Side-chain substitutions in a minibinder against an SgcJ/EcaC family oxidoreductase

The surface covered by the binder on this target, an SgcJ/EcaC family oxidoreductase from Bacteroidota, was a patch of aromatic and aliphatic side chains, drawn largely from helices and loops and bordered by polar and charged groups. The binder was a helical protein of 64 residues. All structures, and all verdicts on whether binding rose, fell or held steady, came from computation rather than measurement.

Target sequence: MIWKIFLFRKQEAMTDEQIIRDKITTLGDIFKNPNDELFNTLFTADCDYITFMGEHLKGIKENLRVHTALANNWLFKGAELFTDIKQIKFPAENVAIVIATGAIKFRWQKKVNKKRLSINTNVFVKQNADWKIASFQNNRIKAPNFIQRLMMGK

Starting binder sequence: MSREVREALELLRRLFQRVAREDPGFTEDGAYPFRYVYVFFASAGGLDDIREFIALVEAHLRSM

Predicted complex (target, then binder):
């Protein structure tokens, strides 16, 4: 009885949190097969996308153009994005802020290099019962002093 | 950054210049992915990963 109640509750409605988690999972596809439908599903039309290099891509069209250029290059063919959600907050009913880590595995690498993790902020807005990213900022995790202290402080 | 990392990055830069000259598919849109991957590896400072990338670019040049 209890497991059937749980299954019915899960199937009746996706929570805002589950919608957002699904969007973050789908975000990995922007490196693999970027296209208009995917980007319209994930981003607002006037989204701000800041790359790990600090480039500010203004609007969904520029964001799509840049990711299409990456995906069409032999260097990026077969690249995969792996994401781990660290935190989701709802500062307002129609706003969510997601903190996640990400890693890209390139085709020639045997496994993900965790020394190349990034951390990102995703600001989601709710529009017509759906959640889309209005602002994305990516930053490389750099902790040489922390690693140095662990290796040397002993 | 260490001397070895600087030397590896300089070699990688020269290899990219060769790709730009010799790869008939290289375009301005193609240049951005090379810059992206270059910054990606350079920001990590891992000599082994930079050398692995150098080997990949060299193999690409040989396959042309």
């Amino acid at each position: 009885m209890i497991w059937k109640i749980f299954l019915f509750r899960k199937q009746e409605a996706m929570t805002d949190e589950q919608i957002i988690r699904d969007k973050i999972t789908t975000l990995g596809d922007i490196f693999k097969n970027p296209n208009d439908e995917l980007f319209n599903t994930l981003f607002t039309a006037d989204c701000d996308y800041i790359t790990f290099m600090g480039e500010h891509l203004k609007g969904i069209k520029e964001n799509l153009r840049v990711h299409t250029a990456l995906a069409n290059n032999w260097l990026f063919k077969g690249a995969e994005l792996f994401t781990d959600i660290k935190q989701i907050k709802f500062p307002a009913e129609n706003v969510a802020i997601v903190i996640a880590t990400g890693a890209i595995k390139f085709r020639w690498q045997k496994k993900v290099n965790k020394k190349r993790l990034s951390i990102n902020t995703n600001v989601f807005v709710k529009q017509n019962a759906d959640w889309k990213i209005a602002s994305f900022q990516n930053n490389r995790i750099k902790a040489p002093n922390f690693i140095q202290r662990l290796m040397m402080g002993k | 950054m260490s001397r070895e990392v600087r030397e590896a990055l300089e070699l990688l830069r020269r290899l990219f210049q060769r790709v730009a000259r010799e790869d008939p598919g290289f375009t301005e849109d193609g240049a951005y992915p090379f810059r992206y991957v270059y910054v990606f590896f350079a920001s990590a400072g891992g000599l082994d990963d930079i050398r692995e990338f150098i080997a990949l670019v060299e193999a690409h040049l040989r396959s042309m």

The binder's second helix supplied most of the starting interface, presenting Tyr32, Phe34, Tyr36, Phe40 and Phe41 to the patch. Its third helix lay against target Trp74 and Trp108. Each candidate was compared with its parent, the best design at that point.

The first candidate combined Y36T, F41L and F53N and was predicted to bind worse than the starting design. It removed three aromatic rings, which had touched target residues including Phe52, Phe106 and Trp108, respectively. The complex could not be modelled reliably, and no single substitution could be blamed.

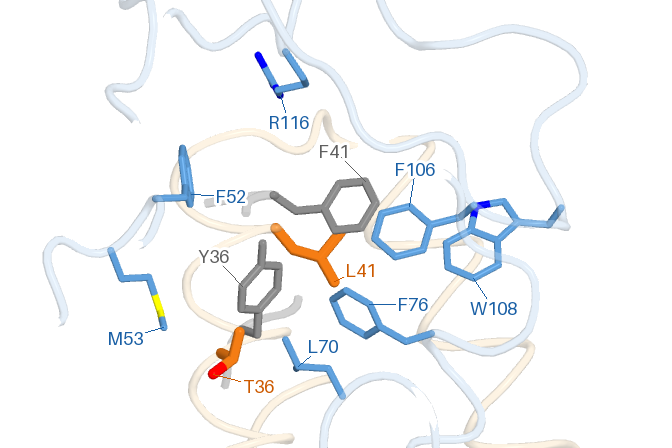
Y36T and F41L, with old side chains in gray, new ones in orange and target residues, including Phe52, Phe76 and Phe106, in blue. In every panel, a dashed line is a polar contact in that particular model; the description keeps to bonds found in a majority of the models.

Together, P33L, F40W and F53D reduced predicted binding. Binder Phe40 had fitted among target Phe52, Phe106, Arg116 and Arg140, and binder Phe53 against Leu75 and Trp108. A bulkier ring at the first site or a charge at the second may have been costly, but no dependable pose was available to show this.

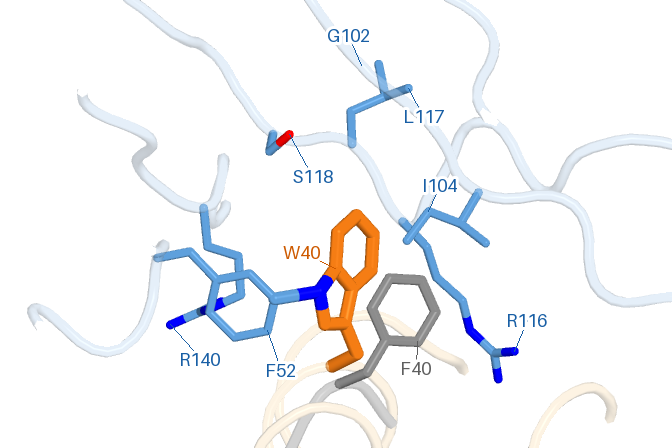
F40W near target Phe52, Ile104, Arg116 and Arg140.

P33I alone was predicted to impair binding. The proline had rested against target Leu70 and Asn73. Isoleucine may have been too large there, although the candidate's placement was too uncertain to confirm crowding.

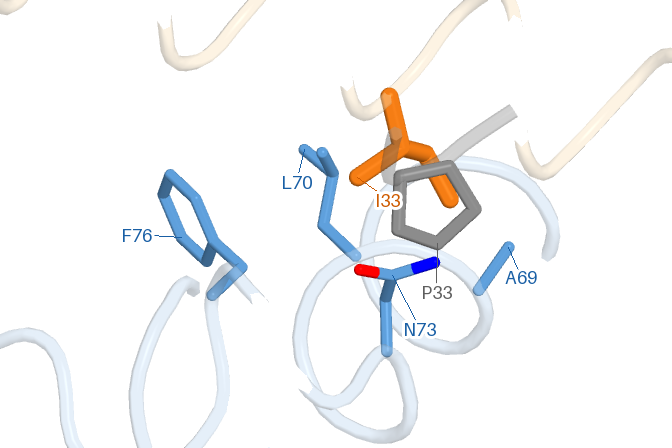
P33I beside target Ala69, Leu70, Asn73 and Phe76.

With F41Y, the design was less likely to bind, by the model. Binder Phe41 had nestled among target Phe106, Trp108 and Arg116. No trustworthy pose emerged, but tyrosine differs only by a hydroxyl, suggesting that this site accommodated a polar group poorly.

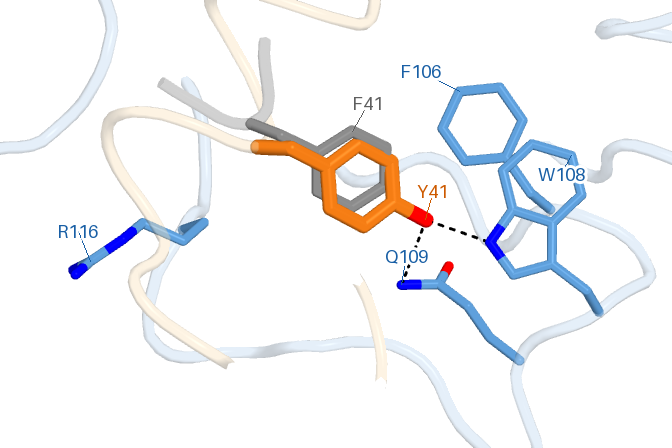
F41Y among target Phe106, Trp108 and Arg116.

Y32T was predicted to diminish binding. Binder Tyr32 had lain against target Met53, Val66 and Leu70 while hydrogen bonding to Glu55. Threonine retains a hydroxyl but was probably too short for either role; its own contacts could not be established.

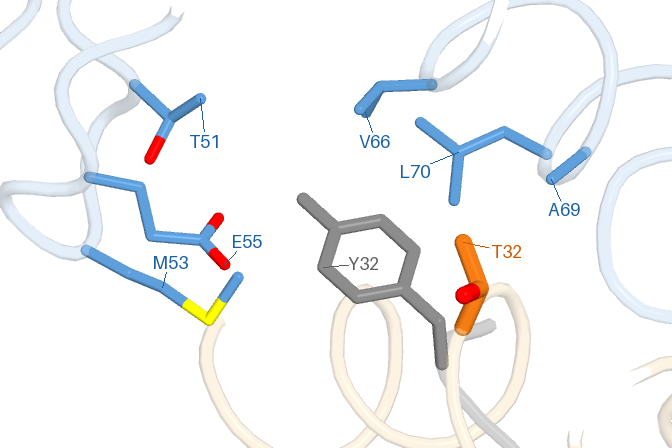
Y32T, overlaid on the parent's pose, near target Met53, Glu55, Val66 and Leu70.

The Y36L candidate was predicted to bind worse. Binder Tyr36 had spanned a hydrophobic cluster of target Phe52, Met53, Leu70 and Phe76. Although the new pose was uncertain, the outcome implied that hydrophobicity alone could not replace the ring's reach and flat face.

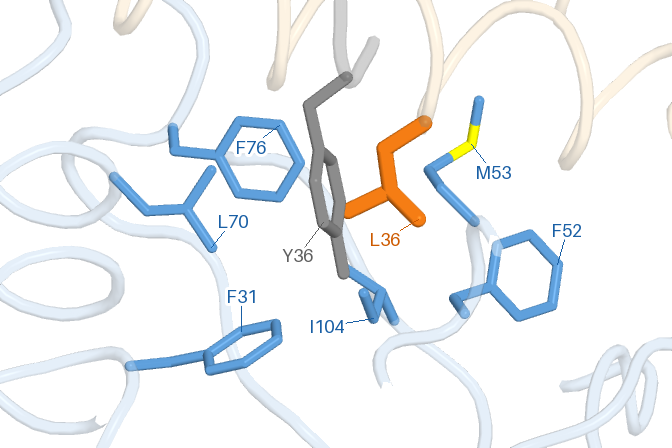
Y36L facing target Phe52, Met53, Leu70 and Phe76.

F53L was predicted to boost binding greatly. In the third helix, Phe53 had touched target Leu75 and Trp108, whereas leucine touched only Trp108. Binder Phe16, in the first helix, now reached Leu75, and binder Phe34 gained contact with target Asn73. The smaller side chain may have let the helices settle more closely around this part of the target. This candidate became the parent.

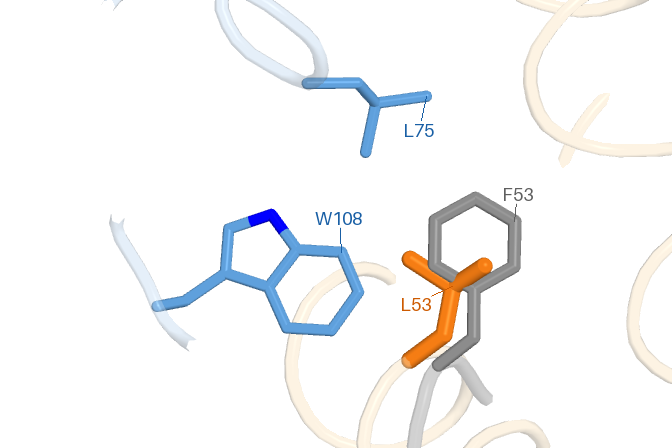
F53L beside target Leu75 and Trp108.

On that background, Y32V sharply reduced predicted binding. The candidate could not be placed with confidence. Like threonine, valine is short and branched, and it presumably gave up much of the tyrosine's packing along with the hydrogen bond to target Glu55.

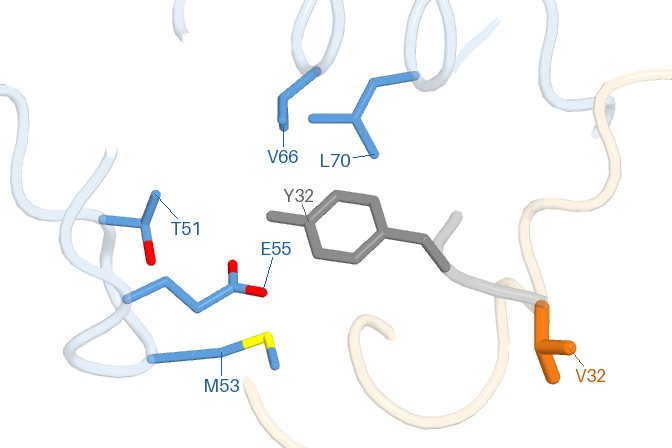
Y32V near target Met53, Glu55, Val66 and Leu70.

A candidate carrying R35K, Y36T and D49L was predicted to bind far worse. Binder Arg35 had only grazed the target, but Tyr36 had covered the hydrophobic cluster, and Asp49 had made a hydrogen bond to target Asn113 and a salt bridge with Arg116. Those two residues seemed the likelier losses, though the effects were not separated and the pose was unresolved.

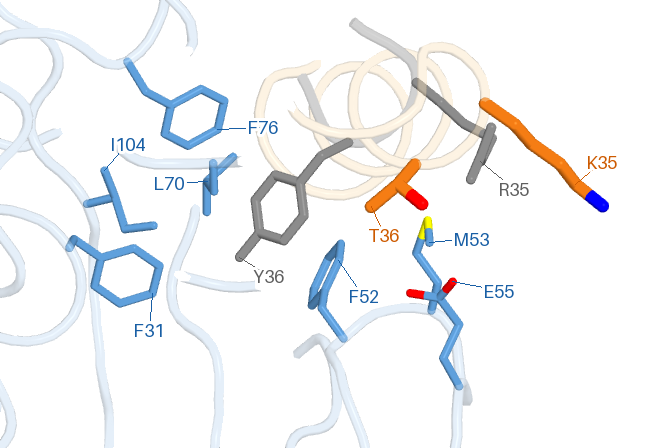
Y36T and R35K near target Phe52, Met53, Glu55 and Phe76.

F34N was predicted to impair binding. Binder Phe34 had leaned on target Asn73, Trp74 and Leu75, while asparagine found no lasting partner. The binder shifted: its Tyr32 lost target Met53 and Val66, its Pro33 lost Leu70, and its N-terminal region met target Phe146 and Leu150. The ring therefore appeared to help hold the second helix in position.

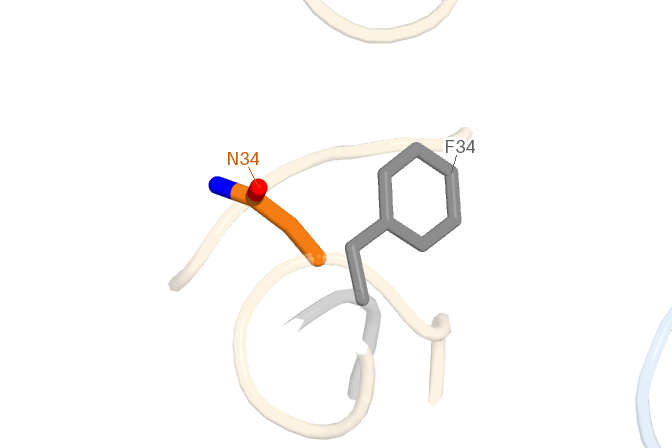
F34N, with the parent overlaid on the candidate's pose and no target residue near enough to draw.

P33V improved predicted binding and was carried forward. Valine kept the proline's contacts with target Leu70 and Asn73, while binder Asp29 gained contact with target Ala69 and binder Phe34 lost Asn73. These small shifts did not clearly explain the gain. A tight size limit could account for valine faring better than isoleucine, although the two were tried on different parents.

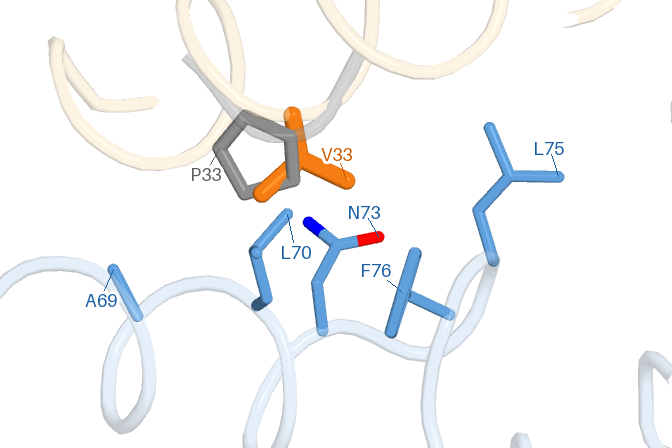
P33V beside target Ala69, Leu70, Asn73 and Phe76.

The combination of Y36D, A44E and V57W was much less likely to bind, by the model. Binder Ala44 had touched target Arg140, and binder Val57 had only brushed Trp74. No reliable complex was obtained. Placing a carboxylate against the hydrophobic cluster at position 36 was a plausible cause, but the other substitutions could have contributed.

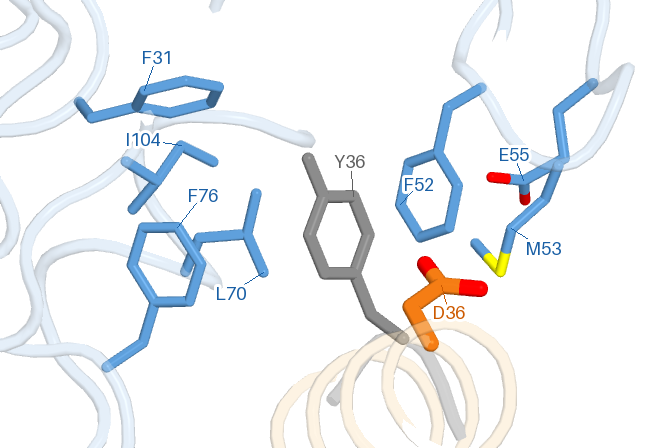
Y36D, overlaid on the parent's pose, facing target Phe52, Met53, Leu70 and Phe76.

D49Y left predicted binding essentially unchanged, and the parent was kept. Tyrosine lay against target Asn113, replacing the aspartate's hydrogen bond to that residue and its salt bridge with Arg116. Backbone hydrogen bonds from binder Phe40 and Phe41 to target Arg140 and Arg116 also disappeared. Either the new packing compensated, or these polar links contributed little overall.

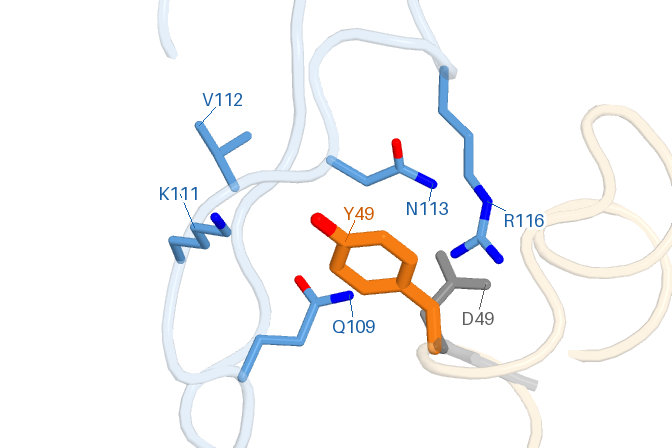
D49Y near target Gln109, Asn113 and Arg116.

V39I, F41E and L53V were jointly predicted to diminish binding severely. Binder positions 39 and 53 kept their partners, but Glu41 traded packing against target Phe106, Trp108 and Arg116 for a hydrogen bond to Trp108. Hydrogen bonds elsewhere to target Asn113, Arg116 and Arg140 were lost as well. The contacts pointed to position 41, in keeping with F41Y, without isolating it.

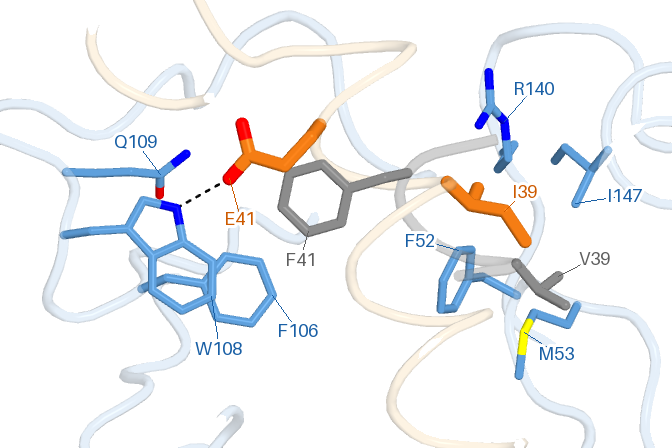
F41E and V39I with target Phe52, Met53, Phe106 and Trp108.

The candidate with G30D, F40S and G46D was predicted to bind better and became the parent. Binder Asp30 formed a hydrogen bond to target Asn73, which glycine had scarcely reached. Asp46, in a binder loop, exchanged a backbone hydrogen bond to target Arg116 for a hydrogen bond to Asn113 and contact with Lys115. Ser40 gave up much of the ring's packing but still touched target Phe52, and added a hydrogen bond to Arg140 alongside the backbone one. Binder Val33 and Val37 both gained contact with target Phe76. A better match to the polar border may have outweighed the losses, which included a salt bridge from binder Arg35 to target Glu55, but the gain could be credited only to the set.

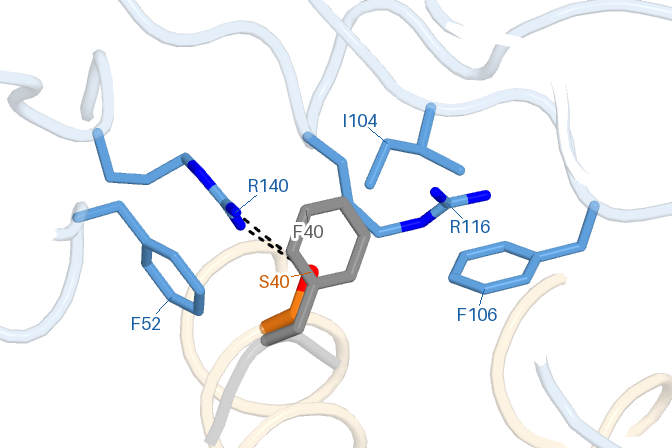
F40S among target Phe52, Phe106, Arg116 and Arg140.

V33R was predicted to impair binding greatly. Arginine retained the valine's contacts with target Leu70, Asn73 and Phe76 and added a hydrogen bond to the backbone of Ala69, so the contacts alone did not explain the result. Confining a long, charged side chain in a mostly nonpolar site may have cost more than the new bond returned.

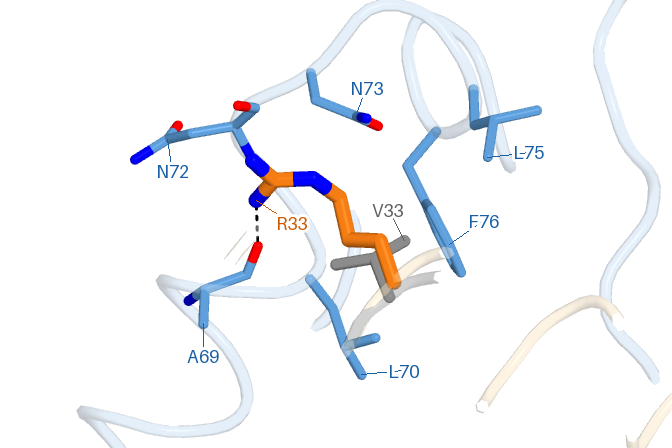
V33R beside target Ala69, Leu70, Asn73 and Phe76.

After S40M, predicted binding was about the same, and serine was retained. Methionine made no hydrogen bonds to target Arg140 but touched Phe106 and Arg116 as well as Phe52. Packing and hydrogen bonding appeared to be roughly interchangeable here.

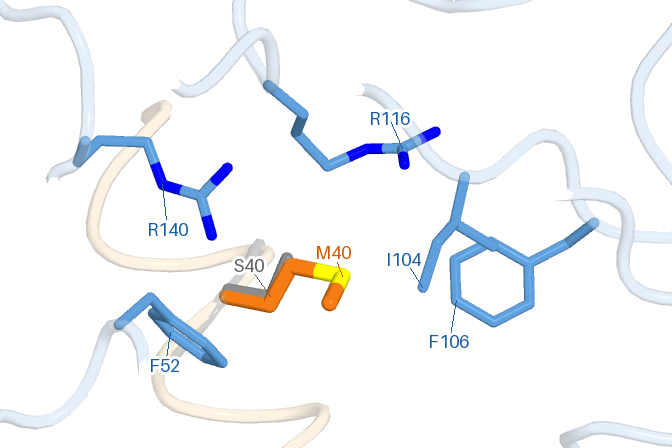
S40M among target Phe52, Phe106, Arg116 and Arg140.

L56N was predicted to preserve binding and was not adopted. Binder Leu56 had bridged target Trp74 and Trp108, whereas asparagine reached only Trp108. Binder Val57 gained packing against Trp74 and binder His60 a hydrogen bond to it, which may have made up the difference.

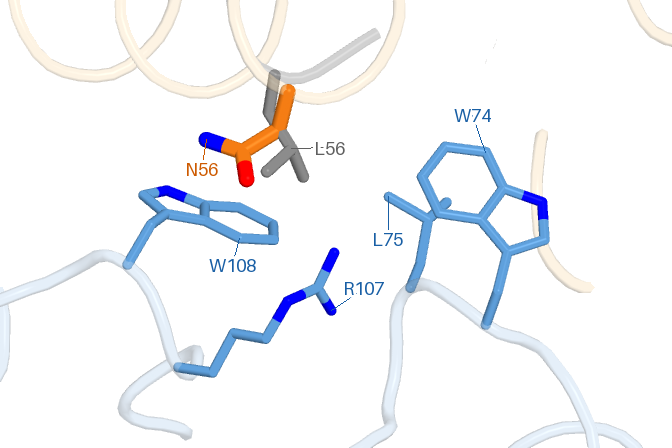
L56N near target Trp74 and Trp108.

L53I made no appreciable difference to predicted binding, so leucine stayed. Both isomers touched target Trp108, consistent with a site suited to an aliphatic side chain of this size. A new salt bridge from binder Asp29 to target Arg65 and a hydrogen bond from binder Glu52 to target Gln109 brought no evident net benefit.

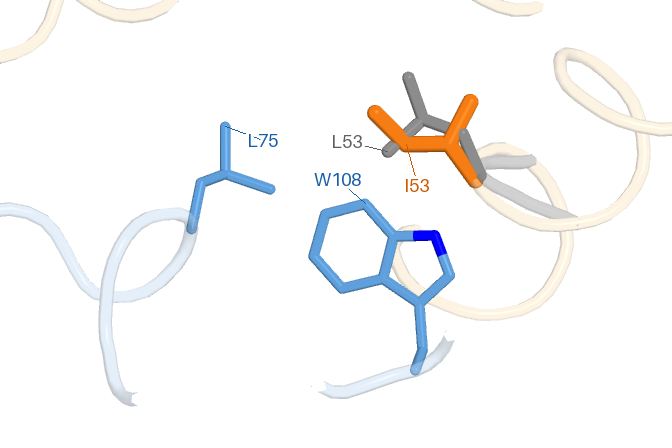
L53I beside target Leu75 and Trp108.

The best design overall carried G30D, P33V, F40S, G46D and F53L, and was predicted to bind far better than the starting design, with a confidently modelled interface.

Final binder sequence: MSREVREALELLRRLFQRVAREDPGFTEDDAYVFRYVYVSFASAGDLDDIRELIALVEAHLRSM

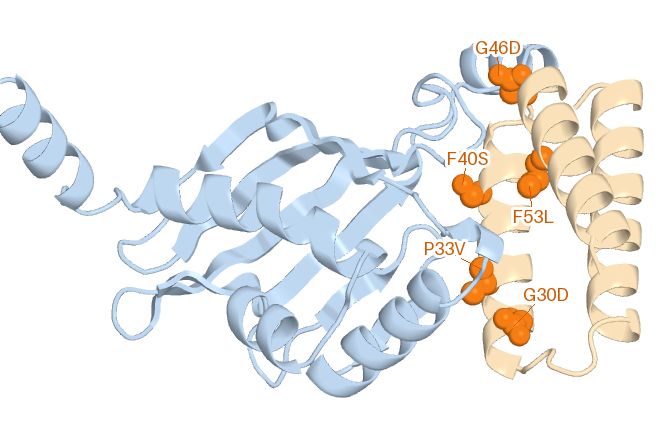
The whole final complex, with the target in pale blue, the binder in pale orange and side chains that differ from the start as orange spheres.

Against this target, the predictions favored an interface carried by aromatic residues on the binder's second helix: Tyr32 at target Met53 and Glu55, Phe34 at Trp74 and Leu75, Tyr36 across the cluster around Phe52 and Phe76, and Phe41 at Phe106. Two other binder positions did best with aliphatic side chains, a compact valine at 33 against target Leu70 and leucine or isoleucine at 53 against Trp108. At the polar border, binder Asp30, Ser40 and Asp46 were favored as a group, hydrogen bonding to target Asn73, Arg140 and Asn113, while positions 40, 49 and 56 each tolerated a change of chemistry. The predictions argued against shortening the side chains at 32, 34 and 36, adding polarity at 41, placing a large or charged residue at 33, and keeping phenylalanine at 53.